Scientist: The starting design is a 64-residue minibinder against the DNA repair protein RecO from a Flammeovirgaceae bacterium.

Target: MIIKTEGIVINYIKFRESSIIIRIFTQDLGFQSFILNGIRSIRSKKSIGVFQPLNLVELVAFKSPKAAIFRLNECKILYPTASFQIDLRKSAIVMFCSELLNKTLFHEHNENNQLYLFFKAEIISLERLTIGFESFHVYFAIKYAAHLGFFIQSVEQLLPYKADLNSALYLFMERMVEADHYVNEPATGELRALALKQILDYYSRHIDNFGEIKSLKILQQVFK

Starting binder: SKEERIKKLKEIISILEEIMEEIVEEVDEVDDDDEDKYLNLVYQYLQFYDMRENAKDKLRRAER

Predicted starting complex, target first:
Amino acid sequence: MIIKTEGIVINYIKFRESSIIIRIFTQDLGFQSFILNGIRSIRSKKSIGVFQPLNLVELVAFKSPKAAIFRLNECKILYPTASFQIDLRKSAIVMFCSELLNKTLFHEHNENNQLYLFFKAEIISLERLTIGFESFHVYFAIKYAAHLGFFIQSVEQLLPYKADLNSALYLFMERMVEADHYVNEPATGELRALALKQILDYYSRHIDNFGEIKSLKILQQVFK
Amino acid sequence: SKEERIKKLKEIISILEEIMEEIVEEVDEVDDDDEDKYLNLVYQYLQFYDMRENAKDKLRRAER
């Protein structure tokens, strides 16, 4: 059976000499895995750049009733996100968000259009920001929690029992929690890293075996 | 002990990598018209790949 849907590329892994296995959060079927043969060969007509993290794509795939993984037939860019490749800071944010999604979407194998539209809107928002996006991943992680079933209503949910409620950390996080859309709230790289640590600790309390986000190291280097 | 745990995690990662290589060899021999077997093997490879990545994460934490 042929499936046609929009999707958001999460990541891909190399398979054999010329193939990739791609993880895509699709509008119609949620989080699914796809095999694409030949893409890494020298003679390939298709660009592997289509499968960069958080690319918005339109795809055609083959569903076999007996298989948990799809064969990918066609995939093309739905909305260009060129700044994700050009701006090193956006690249680091995209790597973080992609890793976060990969660690949290594993149960989302059915349609979830509300979640898909949230991701799509945030990806387009990040592409359109030319300055002041340095805290985008902090905002994204806060708002994404609601879609996972552990909504962040107040900063007190994220901080230690006796945290200083007048601290720069509290105030920064409060503005992120209360915002309806991403806002450029001033922060140092150190403050953003501390806020993100609180948010990821909260994720760890709600998700079994959440583990570590490896891209945090890259964020620290880029946003020194 | 920490050293024993690190040694066991490294052994697990090595075994998972061997299994993944064996699956690739099996894929290479799948009949061209046996799509179900092909896709099932690809899915198995992905499952072991994820297990290996989880083991690597545990190893990284243990080495701290």

How does it sit?

Colleague: Every structure and outcome here is computed by a prediction model, and none is measured. The binder's second helix lays Tyr38, Leu39, Val42, Tyr43, Tyr45, Leu46 and Tyr49 across the target's Ile13, Phe15, Ile21, Ile35 and Ile69. Binder Asp28, Glu35 and Asp50 form salt bridges with target Arg16, Arg71 and Arg23, while the binder's C-terminal end reaches target Glu212 and Lys214.

Scientist: What does L39H do in the binder?

Colleague: Predicted binding is sharply reduced. Histidine touches the same target residues as leucine, Ala67 and Ile69, and binder Asn40 gains backbone hydrogen bonds to the target. The contacts don't explain the drop, though a polar ring may suit these nonpolar neighbours poorly.

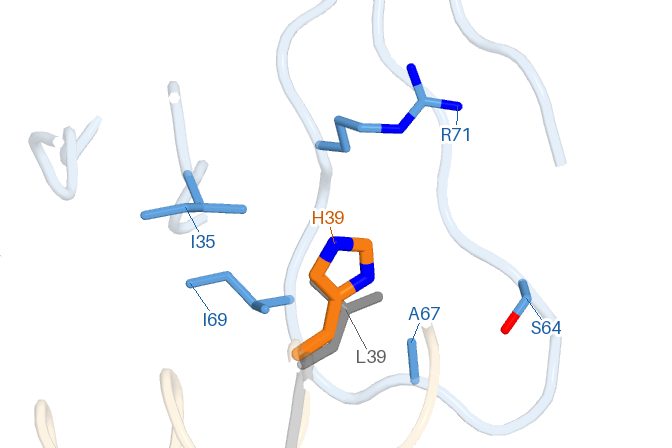
L39H near target Ala67 and Ile69, with the old side chain in gray, the new one in orange and target residues in blue. The close-ups each come from a single predicted structure, whose polar contacts are dashed; some don't hold up in repeat predictions, and the text doesn't count them.

Scientist: What about Y38L, L39M, L46M and D57E together?

Colleague: That variant scores far below the starting design. The model cannot place it reliably, so there are no new contacts to read. Three residues on the hydrophobic face change at once, and none can be singled out.

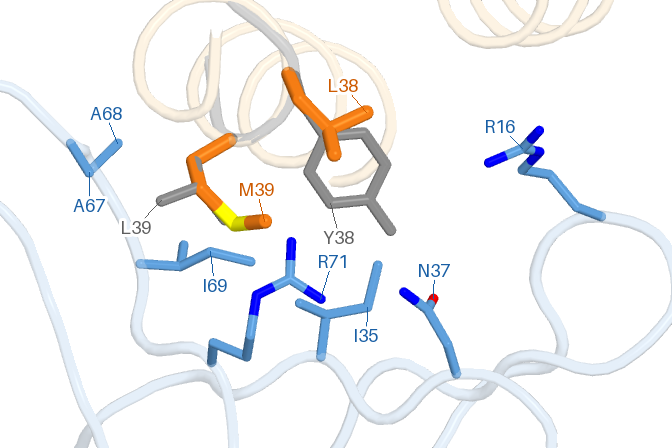
L39M and Y38L with target Ile35, Asn37, Ala67 and Ile69.

Scientist: And L39Q alone?

Colleague: It underperforms by a wide margin in silico. Glutamine stays against target Ala67 and Ile69 and adds a hydrogen bond to the backbone of Ser64. As with histidine, I infer that polar character is costly here, even with an extra bond.

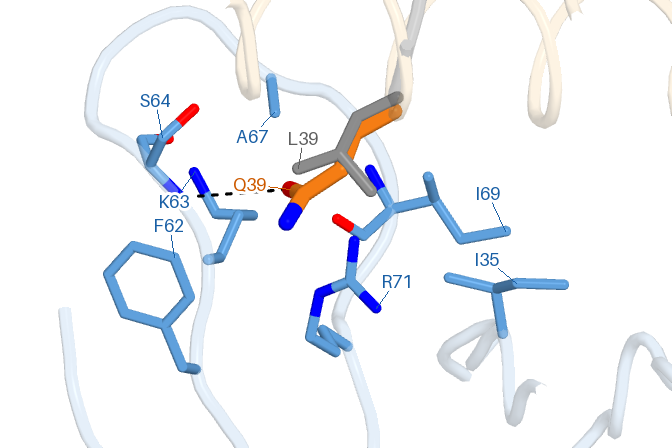
L39Q with target Ser64, Ala67 and Ile69.

Scientist: How does L46Q fare?

Colleague: Predicted binding is reduced. Leucine rests on target Ile21; glutamine keeps that contact and hydrogen-bonds to target Arg23 and Ser33. Those bonds probably fail to repay the cost of taking an amide out of water and putting it against isoleucine.

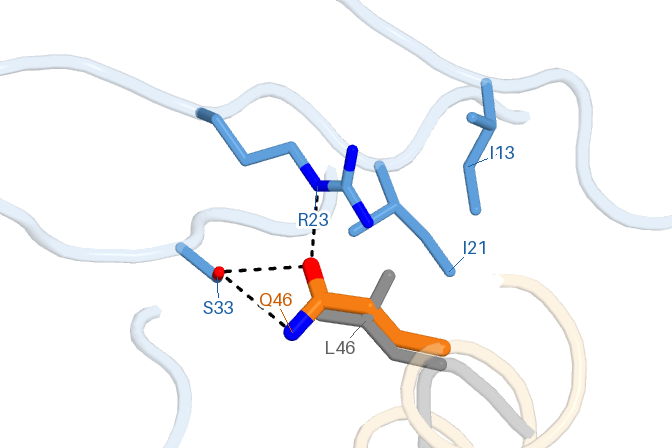
L46Q with target Ile21, Arg23 and Ser33.

Scientist: What happens with N54L, further along the second helix?

Colleague: Predicted binding is improved, and this variant becomes the template, the design that further changes build on. Asparagine has no stable partner, whereas leucine lies against target Asn209. Binder Asp57 also gains contact with target Gly211 and a hydrogen bond to the backbone of Glu212. Leucine favors helices more than asparagine does, which may help settle this end.

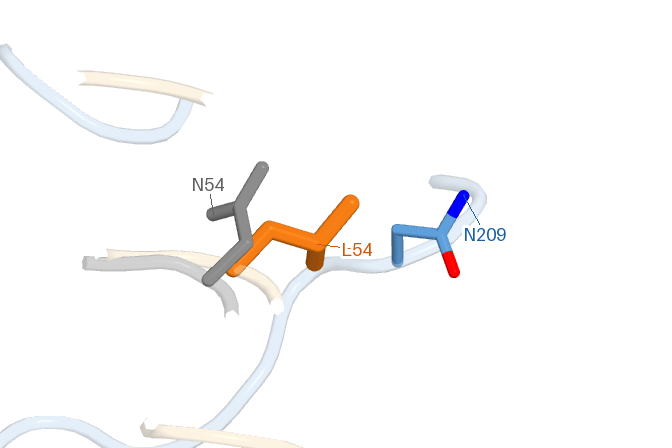
N54L beside target Asn209.

Scientist: What does Y38F do to that template?

Colleague: Predicted binding is about unchanged, so Tyr38 stays. Phenylalanine loses the hydrogen bond to target Asn37 but keeps Ile35 and touches Arg71. Elsewhere, binder Asp57 trades its new contacts for a salt bridge with target Lys103, and binder Glu53 loses its bridge to Lys214. The tyrosine hydroxyl appears dispensable.

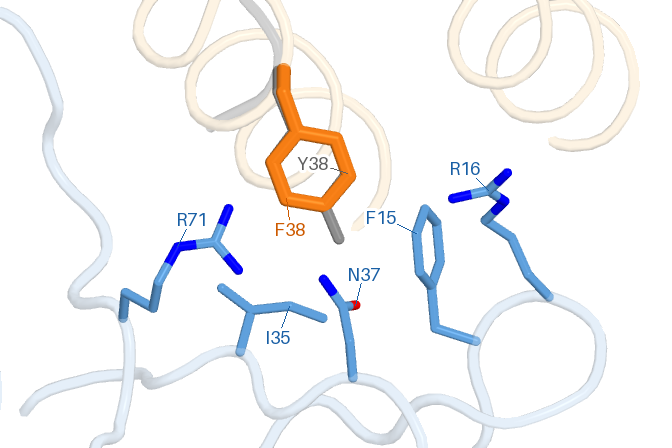
Y38F with target Ile35, Asn37 and Arg71.

Scientist: How about E18R, N40Q, D57M and R61M?

Colleague: The combination falls far below the template in silico, with no dependable bound structure. In the template, binder Glu18 and Asn40 have no regular partners, while Asp57 and, faintly, Arg61 meet target Gly211 and Glu212. Disturbing that end could matter, but the cause is unresolved.

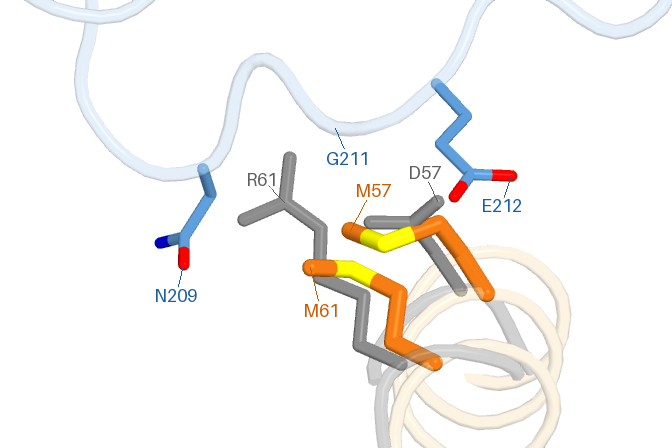
D57M and R61M near target Asn209, Gly211 and Glu212.

Scientist: And E11Q, Y43A, Y45W and M51I?

Colleague: This variant outperforms the template in silico, and all four changes carry forward. Binder Tyr45 touches only target Phe15, whereas the larger tryptophan spans Ile13, Phe15 and Ile21. Shrinking binder Tyr43 to alanine shifts its contact from target Ala68 to Ile69. Binder Val42 also reaches Ile69, and Leu39 reaches Phe62, while positions 11 and 51 remain without steady target contacts. Fuller coverage of the hydrophobic patch is a plausible reason, though no single change can take the credit.

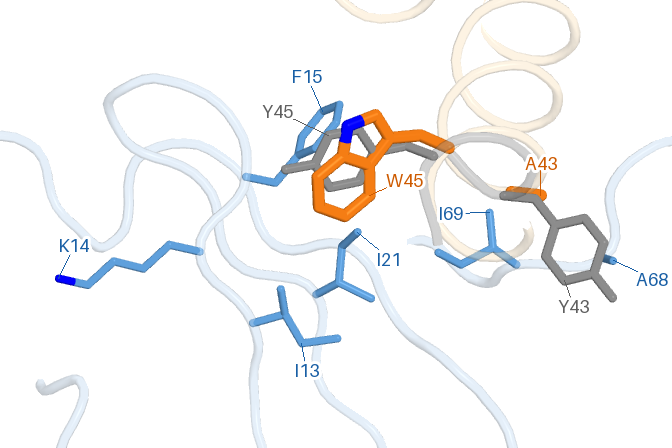
Y45W and Y43A with target Ile13, Phe15, Ile21, Ala68 and Ile69.

Scientist: What comes of L46H, D50W, L54Q and R64Y?

Colleague: Predicted binding is greatly reduced. Histidine puts a polar group against target Ile21. Tryptophan lies on target Arg23 and Asn102 but cannot form aspartate's salt bridge. Binder Gln54 loses target Asn209, and Tyr64 loses the charge pairing with Glu212. Any of these could contribute.

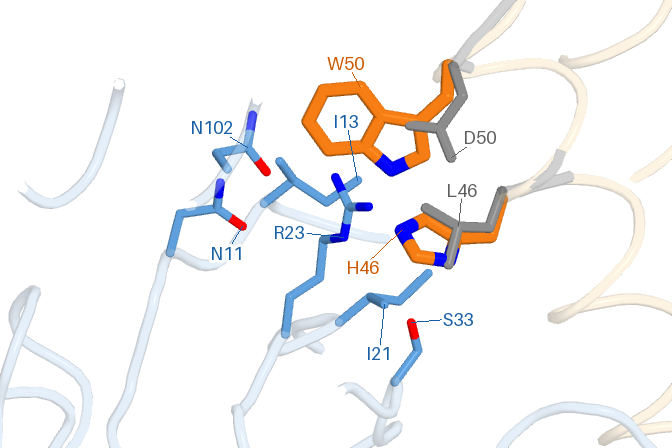
L46H and D50W with target Ile21, Arg23 and Asn102.

Scientist: What does L39H do in the current template?

Colleague: It scores below the template. Leucine now sits against target Phe62 and Ile69, and histidine leaves both for Arg71. The binder's nearby Glu35 and Asp36 lose some packing too. With two backgrounds agreeing, this site seems to prefer the nonpolar side chain.

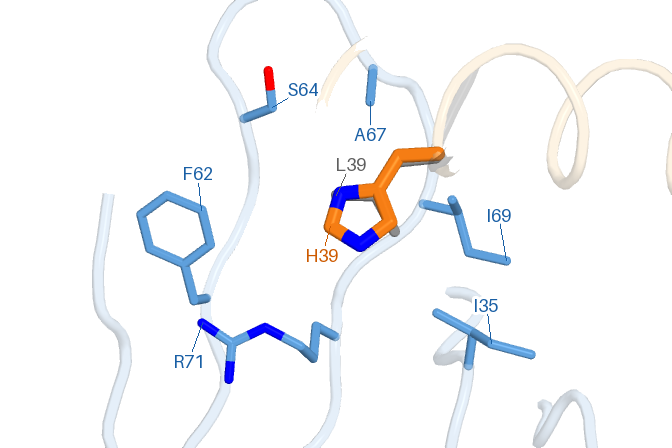
L39H with target Phe62, Ile69 and Arg71.

Scientist: And Y38Q?

Colleague: It underperforms in silico. Glutamine gives up tyrosine's contact with target Ile35 and only grazes Arg16 and Asn37. Binder Leu39 and Ala43 also slip off Phe62 and Ile69, respectively. Since phenylalanine is tolerated, the ring's packing is probably what matters.

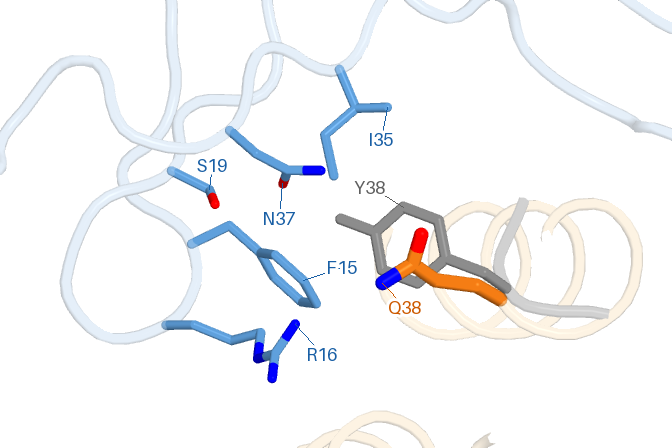
Y38Q with target Arg16, Ile35 and Asn37.

Scientist: What about D28S, Y38K, Y49F and E53Q?

Colleague: Together they score far below the template. Serine turns the first helix's salt bridge with target Arg16 into a hydrogen bond, and lysine holds neither Ile35 nor Asn37. Binder Phe49 keeps target Ile13, and Gln53 just brushes Lys214. Losing the ring at 38 fits the glutamine result, but its share of the drop is unknown.

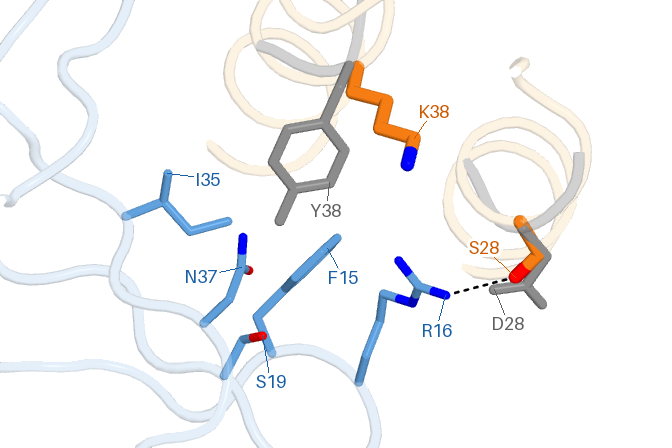
Y38K and D28S with target Arg16, Ile35 and Asn37.

Scientist: How do L39V, V42L, R60K and R64Y turn out?

Colleague: There is a large reduction in predicted binding. The shorter Val39 keeps target Ile69 but touches Ala67 instead of Phe62, while the bulkier Leu42 keeps all of valine's partners. Binder Tyr64 loses the salt bridge to target Glu212; Lys60 picks one up, though it sits near the like-charged Lys217. A poorer fit in the hydrophobic patch is possible, but these changes can't be separated.

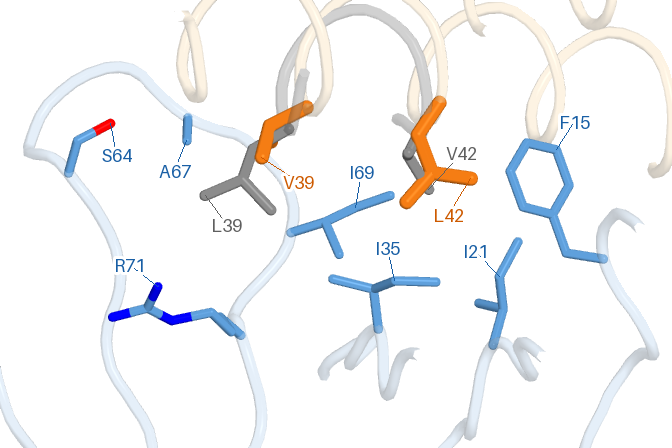
V42L and L39V with target Phe15, Ile21, Ile35, Ala67 and Ile69.

Scientist: What does D36E do?

Colleague: It scores level with the template and isn't kept. The longer glutamate still leans on target Lys66 but drops the hydrogen bond to Ser64, which suggests that bond contributes little.

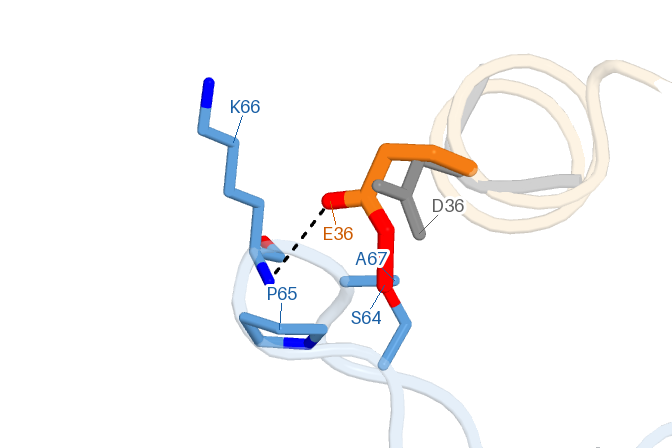
D36E with target Ser64 and Lys66.

Scientist: And S14G, in the first helix?

Colleague: Predicted binding is essentially unchanged, so serine stays. Neither residue makes lasting contact with the target. Glycine tends to destabilize helices, but no such cost shows in this result.

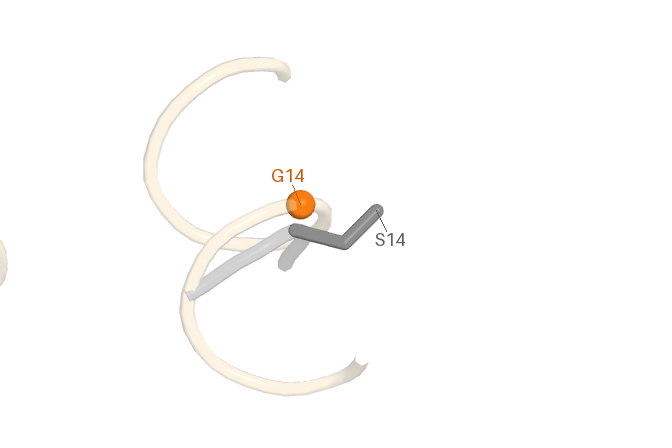
S14G, with no target residue close enough to be drawn.

Scientist: What about V24I, Y38F, N40Q and E63L?

Colleague: The variant performs about like the template in silico, and none of it carries forward. Binder Ile24 settles on target Phe15, which valine only skims, and Phe38 holds Ile35 without the bond to Asn37. Gln40 preserves asparagine's hydrogen bond to the target's Lys66 backbone, and Leu63 has no steady partner. Binder Val42 loses Ile69, so small gains and losses may cancel.

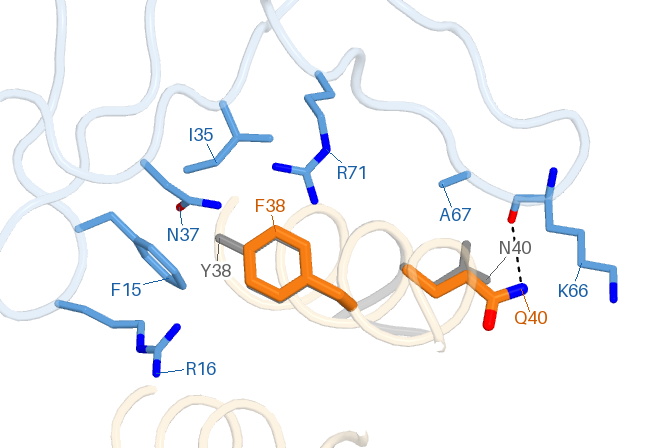
Y38F and N40Q with target Ile35, Asn37, Lys66 and Ala67.

Scientist: Which design is best overall?

Colleague: The one carrying N54L, E11Q, Y43A, Y45W and M51I. It scores far above the starting design, and its predicted interface is confident.

Final binder: SKEERIKKLKQIISILEEIMEEIVEEVDEVDDDDEDKYLNLVAQWLQFYDIRELAKDKLRRAER

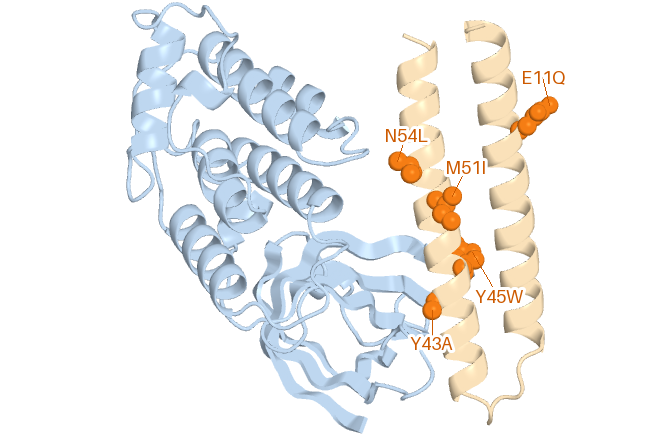
The whole final complex, with the target in pale blue, the binder in pale orange and side chains that differ from the start as orange spheres.

Scientist: So what does this target want from a binder?

Colleague: The predictions favor a helix with a nonpolar face covering target Ile13, Phe15, Ile21, Ile35, Phe62 and Ile69. On the binder, that means an aromatic ring at 38, either tyrosine or phenylalanine, and leucine at 39 and 46, with leucine at 54 against target Asn209. Trp45 and Ala43, beside the retained Val42 and Tyr49, belong to the best arrangement, though their individual effects are untested.

Around that face, the best design pairs binder Asp28, Glu35, Asp50 and Asp57 with target Arg16, Arg71, Arg23 and Lys103, and binder Arg64 with target Glu212. These bridges are never changed singly, so their value is less certain. Binder positions 14 and 36 show some tolerance. What the predictions disfavor most consistently is a polar replacement at 38, 39 or 46, even one that adds hydrogen bonds.